Designing a minibinder against replication factor A protein 3

The target is replication factor A protein 3 from Vitrella brassicaformis, a small subunit of the complex that coats single-stranded DNA. The site combines a helical stretch near its C-terminus, the loop leading into that stretch, and a proline-rich segment near its N-terminus.

Target sequence: MQNIVPFPPRIPGSMLEDSDGCKVTILGEIVTTAGNNVTVRMSDGTSVVCGILADELPQGSKFIEFEGQVKKEGQTIKVIKDSGAKVRPLHDVDMAFMNRAINLTYNATLTHLYSLPQQQ

Starting binder, a 69-residue helical protein: MTAEEKIDMFEKFIDDNDLPKKVKKAFKELLKEMRKYLKKKGPDNKKAEEQVRDFLKRAVAILKKLIGQ

Predicted structure:
């Protein structure tokens, strides 16, 4: 069953498993980098491996944001950055605020989608 | 335009539109959190201002998509 065409929201890490195939915006802290795989800790503490080319990472930033597609491969969940999407640096990030803001905007989106009378 | 001024404009937009109560409540709580954040960071914190403005831009885009604009 196909998800309705979503805009790429910033999502909580806890929603990754339910988002296979969806376009999302990832915001988080770089934990490790190994080749073209970047482990990102999201606003709720969830770690996710992201496919980002090494030369696309901004210099000197612990926090990043980018658009990508969630890909579930067996028990492993990755987010593959959209080709052409820019990895944006974030500085001086308050992750507690970011987590609250992300959860609030995500809930508003879900609540409205469930309320639409012609929802597929 | 300051982030607080943009918050006030978005709140008016929410109030002026016929939105489901749960959607209005969620966005109004977001605006409350943004005001708390700006107060916590202080009046001259340019990065906090930029972060709030970015969230407002994204919130406006989401809301316009939800109401078909």
């Amino acid at each position: 069953m196909q998800n309705i065409v979503p805009f790429p929201p910033r999502i909580p890490g806890s929603m990754l498993e339910d988002s296979d195939g969806c376009k999302v915006t990832i915001l988080g802290e770089i934990v490790t980098t190994a080749g073209n795989n970047v482990t990102v800790r999201m606003s709720d503490g969830t770690s996710v491996v992201c496919g980002i080319l090494a030369d696309e990472l901004p210099q000197g930033s612990k926090f990043i944001e980018f658009e990508g597609q969630v890909k579930k491969e067996g028990q492993t969940i990755k987010v593959i950055k959209d080709s052409g999407a820019k990895v944006r640096p974030l500085h001086d990030v308050d992750m507690a605020f970011m987590n609250r803001a992300i959860n609030l905007t995500y809930n508003a989106t879900l609540t409205h989608l469930y309320s639409l009378p012609q929802q597929q | 335009m300051t982030a607080e001024e943009k918050i006030d404009m978005f709140e008016k937009f929410i109030d002026d539109n016929d939105l489901p109560k749960k959607v209005k409540k969620a966005f109004k709580e977001l605006l409350k959190e943004m005001r708390k954040y700006l107060k916590k960071k202080g009046p001259d914190n340019k990065k906090a201002e930029e972060q709030v403005r970015d969230f407002l831009k994204r919130a406006v885009a989401i809301l316009k998509k939800l109401i078909g604009q």

All structures and outcomes here come from computation, so they are plausible but untested by experiment. Each mutant is compared with the incumbent, the best design up to that point.

Leu66→Lys changes a residue on the binder's third helix that rests against target His112. The mutation is predicted to be damaging. The mutant cannot be placed reliably on the target, perhaps because a charged tip suits this spot less well than a compact hydrocarbon.

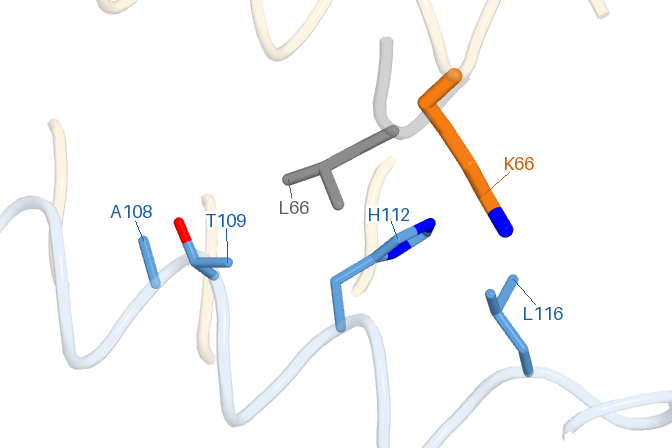
Leu66→Lys overlaid on the incumbent's pose near target Thr109 and His112, with the old side chain gray, the new one orange and target residues blue. Only one of the repeated predictions is pictured each time, with dashes for its possible hydrogen bonds; a bond that most other predictions lack is treated as absent in the text.

Met34→Glu, on the binder's second helix, replaces a side chain lying against target Phe97. Predicted binding is much weaker. No dependable pose emerges, and the likely cost is burying a carboxylate beside an aromatic ring.

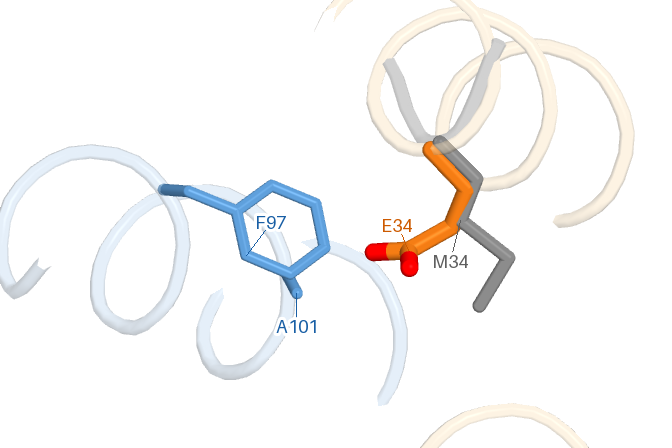
Met34→Glu overlaid on the incumbent's pose, with target Phe97 and Ala101.

Further along that helix, Lys40→Glu reverses a charge that pairs with target Asp94. Predicted binding weakens. The docking becomes uncertain, as might follow from turning an attraction into a repulsion.

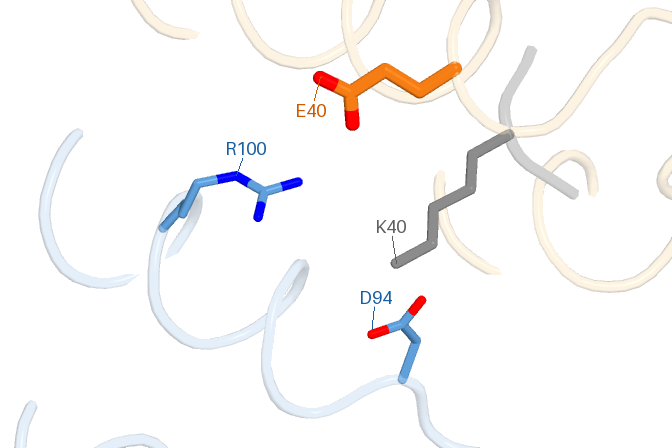
Lys40→Glu with target Asp94 and Arg100.

Glu33→Asn alters a second-helix residue that forms a salt bridge with target Arg100 and leans on Leu104. This is predicted to be severely damaging. The binder has no settled position, and a shorter, neutral asparagine probably supplies neither the reach nor the charge needed.

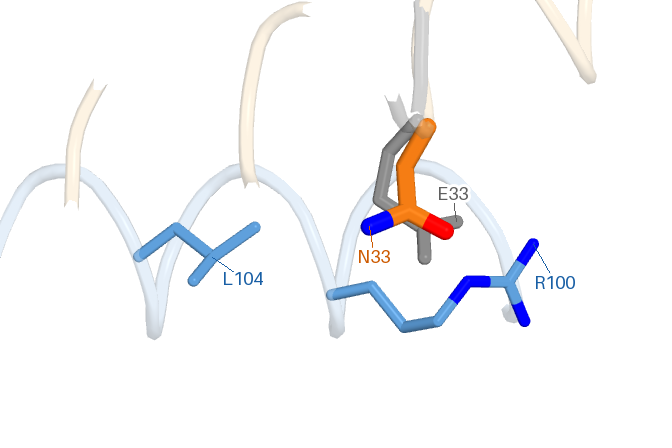
Glu33→Asn overlaid on the incumbent's pose, with target Arg100 and Leu104.

Arg58→Asn affects a highly charged spot. On the third helix, the arginine pairs with target Glu65 and Glu67, while lying against Arg10 and near Arg88. The mutant's predicted binding is far weaker, and its placement is unreliable. Any relief from repulsion seems outweighed by losing a long, positive side chain.

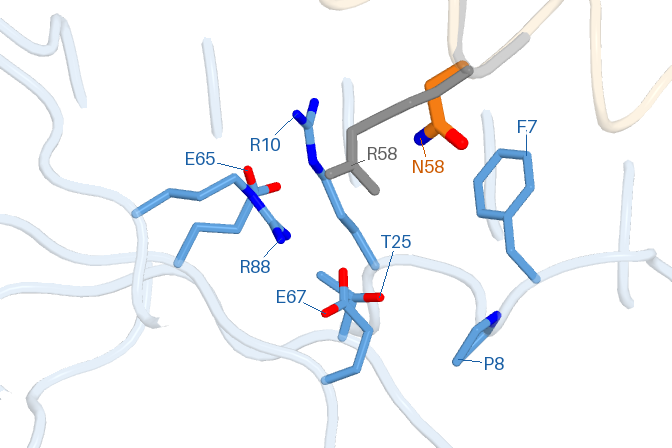
Arg58→Asn with target Arg10, Glu65, Glu67 and Arg88.

Lys22→Gln changes a second-helix residue that only grazes target Thr111. The mutation is predicted to be damaging and leaves the pose in doubt. So marginal a contact does not explain the result.

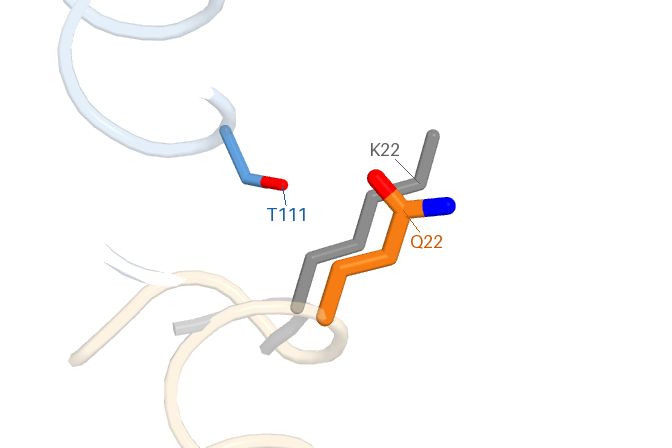
Lys22→Gln with target Thr111.

Ile62→Glu puts an acid on the third helix, where isoleucine brushes target Thr105 and Thr109. Weaker binding is predicted. No convincing complex forms, possibly because the carboxylate sheds water without finding a compensating charge.

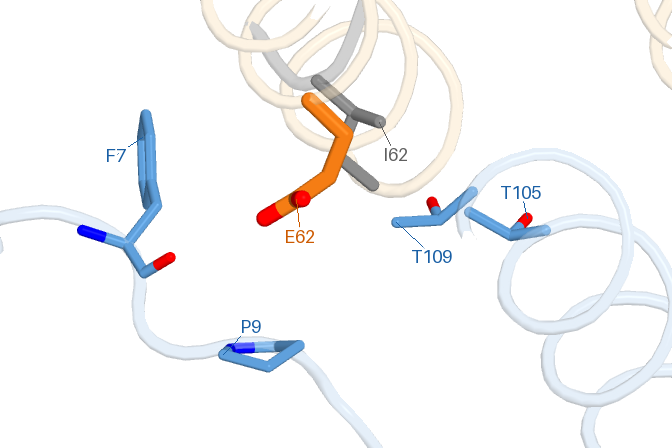
Ile62→Glu with target Phe7, Pro9, Thr105 and Thr109.

Arg58→Leu puts a hydrophobic residue in place of the arginine that bridges to target Glu65 and Glu67. It is predicted to be strongly damaging, again without a trustworthy pose. Since neither asparagine nor leucine substitutes, the position probably depends on arginine's length, charge or hydrogen bonding.

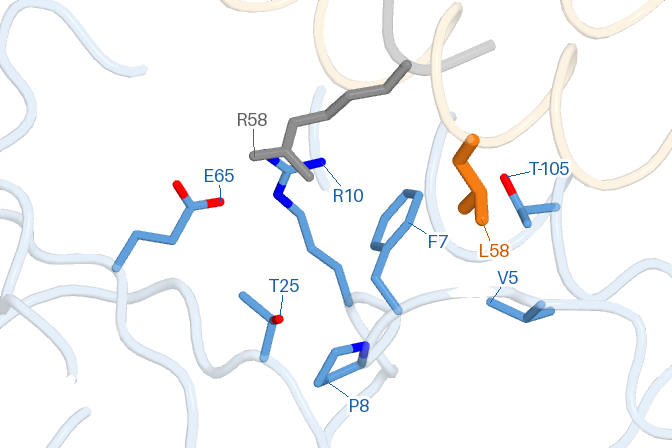
Arg58→Leu with target Phe7, Arg10, Thr25 and Glu65.

Lys41→Phe replaces the other second-helix lysine paired with target Asp94. Predicted binding falls, and the arrangement of the two proteins is unclear. An aromatic ring presumably offers little to an acidic loop.

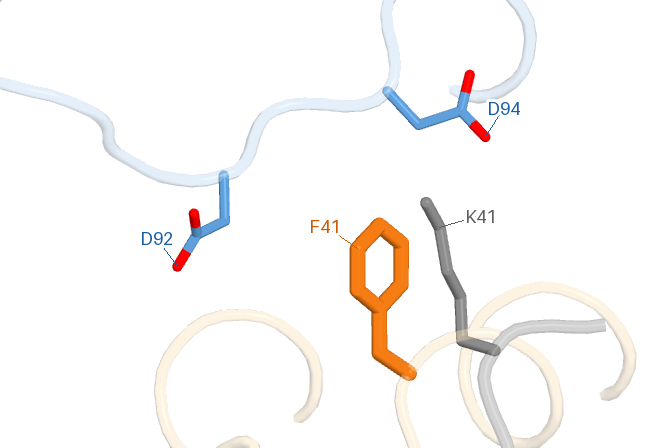
Lys41→Phe with target Asp92 and Asp94.

Asn45→Gln lengthens a binder loop residue in faint contact with target Asp92. The mutant is predicted to bind more weakly, with no well-defined pose. The contacts give no clear reason, although asparagine often supports local loop geometry.

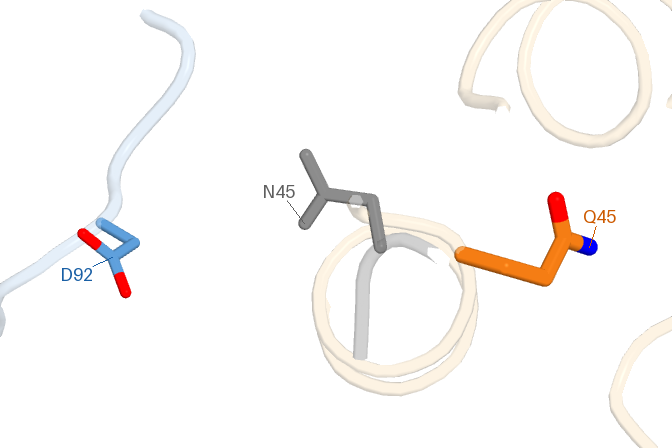
Asn45→Gln with target Asp92.

Tyr37→Phe removes the hydroxyl from a second-helix ring that lies against target Asp94 and Phe97. The change is predicted to be damaging. The docking is uncertain, but as only the hydroxyl differs, a polar tip seems to matter beside this loop.

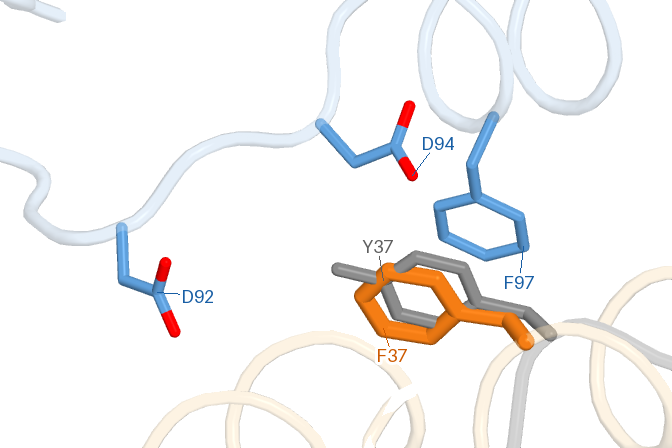
Tyr37→Phe with target Asp92, Asp94 and Phe97.

Gln51→Asn shortens a third-helix residue that hydrogen-bonds to the backbone of target Asp92 and touches Met98. This is predicted to be advantageous, and the mutant becomes the incumbent. Asn51 keeps Met98 and bonds to the backbone of His91 instead. Binder Tyr37 now bonds to the Asp92 backbone, and binder Lys41 forms a salt bridge with Asp92. The shorter amide may let the target loop settle closer.

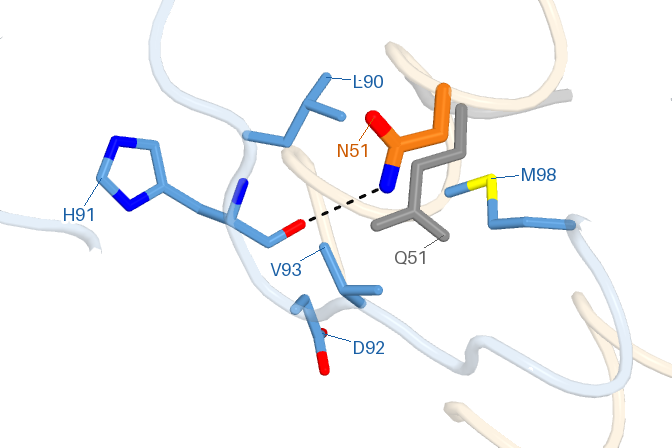
Gln51→Asn with target His91, Asp92 and Met98.

Leu66→Gly strips away the side chain resting on target His112. Predicted binding is much weaker. No reliable pose remains, probably because glycine both gives up the packing and loosens the helix.

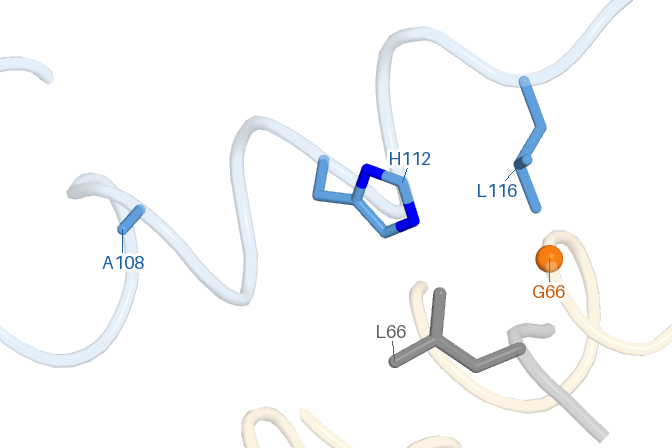
Leu66→Gly with target Ala108, His112 and Leu116.

Lys47→Ser trims a residue early in the third helix that lies against target His91. Predicted binding is stronger, so Ser47 joins Asn51 in the incumbent. Serine touches the same histidine, which leaves the gain unexplained by contacts, though a small side chain may fit more easily against the loop.

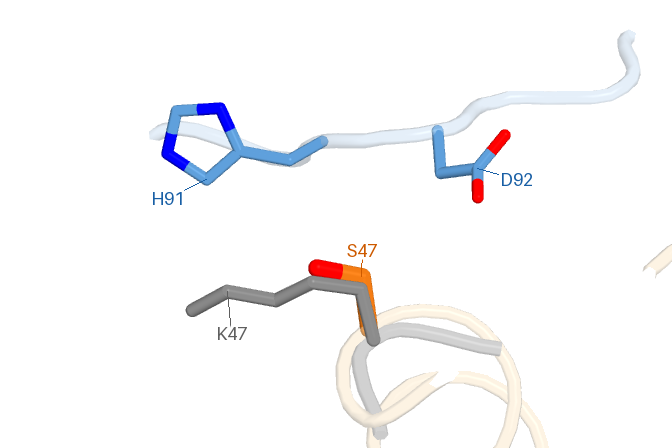
Lys47→Ser with target His91 and Asp92.

Tyr37→Leu replaces the ring that now bonds to the target's Asp92 backbone and contacts Asp94 and Phe97. The mutation is predicted to be highly damaging. Leucine keeps only Phe97, and although binder Phe55 gains target Thr105, binder Asn45, Ser47 and Asn51 lose contacts with target His91 and Asp92. Together with the phenylalanine mutant, this suggests that tyrosine's hydroxyl and reach help secure the loop.

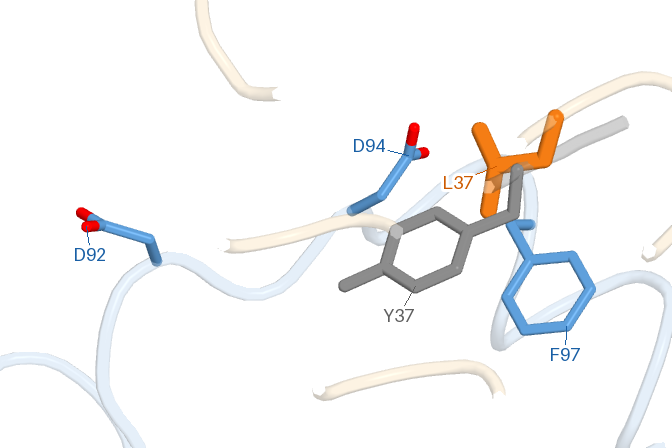
Tyr37→Leu with target Asp92, Asp94 and Phe97.

Phe55→Val shrinks a central third-helix residue that contacts target Arg10, Leu27, Met98, Ala101 and Ile102. Predicted binding is far stronger, and this mutant takes over as incumbent. The binder shifts, seating valine against Phe97, Met98 and Ala101. Binder Pro20 reaches target Ser115, while binder Val23 and Ala26 reach Thr111. In exchange, binder Glu29 leaves Leu104, Lys40 loses its salt bridge to Asp94, and Lys41 stops packing against Asp92. The bulky ring may have been propping the binder away from the far end of the site.

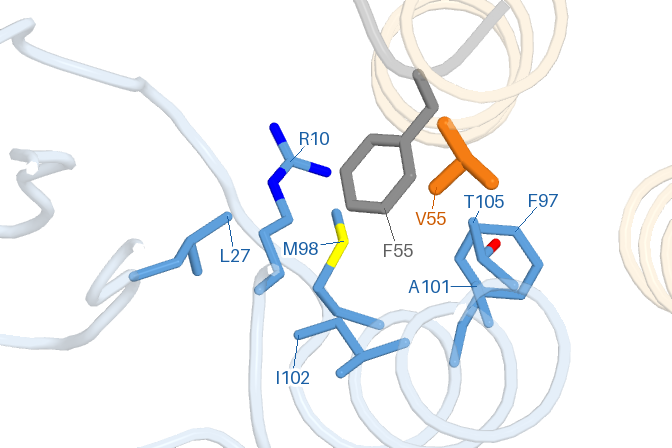
Phe55→Val with target Arg10, Phe97, Met98, Ala101 and Ile102.

Leu66→Ile alters a side chain that, in the shifted pose, nestles among target Pro6, Thr109, His112 and Leu113. It is predicted to be tolerated, without displacing the incumbent. Isoleucine retains only His112. Binder Arg58 regains its salt bridge to target Glu65, perhaps offsetting the contacts that binder Pro20, Ala26 and Leu30 lose.

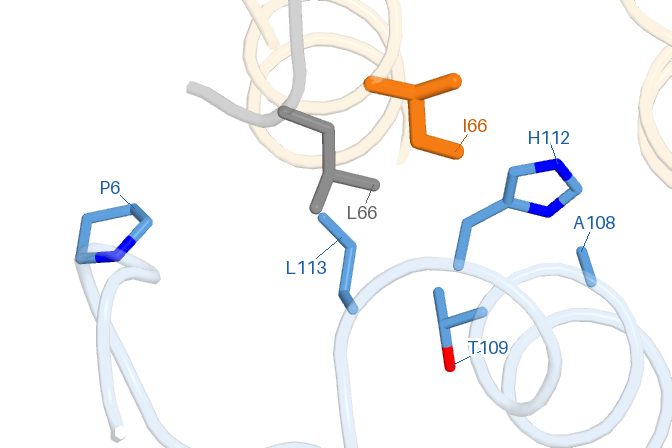
Leu66→Ile with target Pro6, Thr109, His112 and Leu113.

Leu66→Val puts a smaller branched residue among the same target neighbors. Predicted binding is essentially unchanged, and leucine stays. Valine also keeps just His112. Binder Lys22 gains target Thr111, while binder Ala26, Leu30 and Ile62 lose threonine contacts. Considering lysine and glycine too, albeit in earlier incumbents, the position seems to need an aliphatic side chain more than an exact shape.

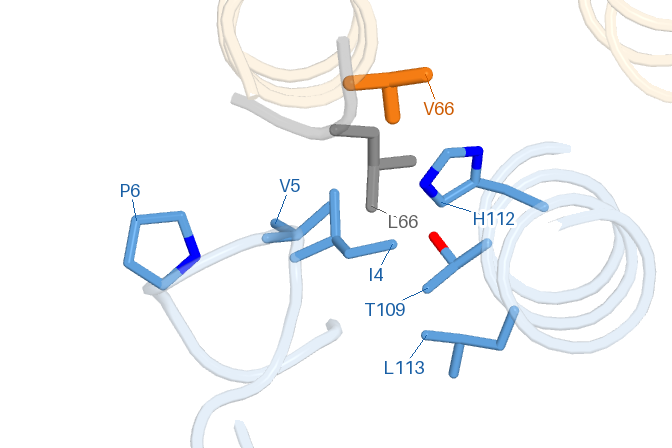
Leu66→Val with target Pro6, Thr109, His112 and Leu113.

Ala61→Gly removes a third-helix methyl group that touches target Phe7. The mutation is predicted to be neutral and is not carried forward. Glycine makes no lasting contact, and binder Leu30 and Leu66 lose target Thr105 and Pro6, respectively. Binder Lys65 picks up Phe7, which may compensate.

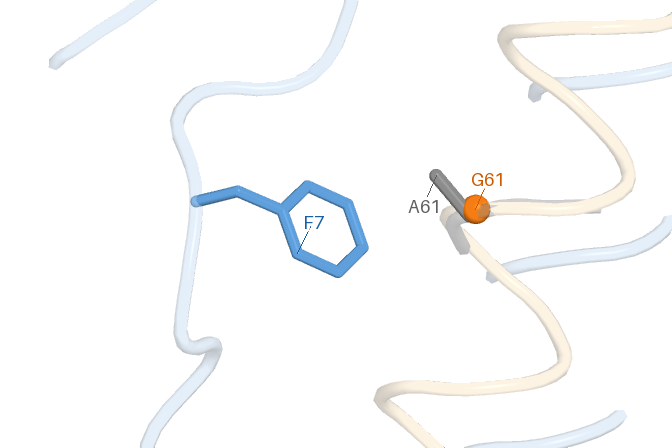
Ala61→Gly with target Phe7.

The best design overall is Lys47→Ser/Gln51→Asn/Phe55→Val. Its predicted binding is much stronger than that of the starting binder, and its interface is modelled with confidence.

Final sequence: MTAEEKIDMFEKFIDDNDLPKKVKKAFKELLKEMRKYLKKKGPDNKSAEENVRDVLKRAVAILKKLIGQ

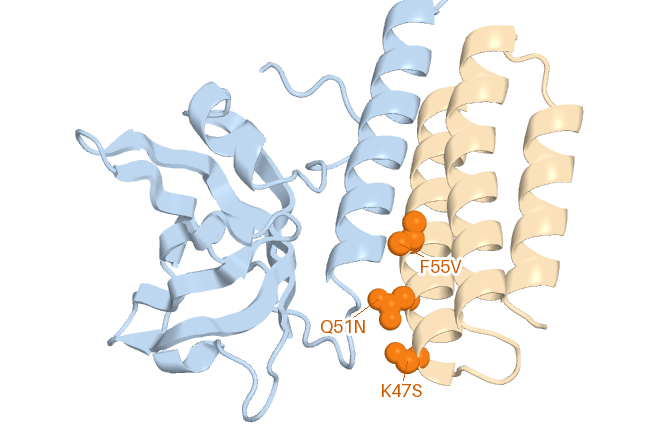
The final complex, with the target pale blue, the binder pale orange and side chains that differ from the start as orange spheres.

Along the target's helical stretch, the predictions favor a close-fitting hydrophobic face. Binder Val55 and Leu30 cover the region from target Phe97 to Thr105, with compact valine much preferred to phenylalanine at position 55. Binder Val23, Ala26, Phe27 and Ile62 continue toward target Ala108 through His112, and position 66 takes leucine, isoleucine or valine. Acids at binder positions 34 and 62, and lysine or glycine at 66, are best avoided.

At the target's acidic loop, the predictions favor short polar residues at binder positions 47 and 51, tyrosine at 37 and lysine at 41. In the final model, Ser47 and Asn51 hydrogen-bond to target Asp92, while Asn51, Tyr37 and Lys41 engage Asp94. Removing the tyrosine hydroxyl, or placing an acid at binder position 40, is disfavored.

Around this core, the predictions favor keeping long, charged side chains. Binder Glu33 pairs with target Arg100, and binder Arg58 ends up against target Phe7 and Arg10, hydrogen-bonding to Thr25 and the Pro8 backbone. Binder Asp54 pairs with target Arg10 and Arg88, though it was never varied. The shorter, neutral replacements tried at binder positions 33 and 58 all carry a large predicted cost.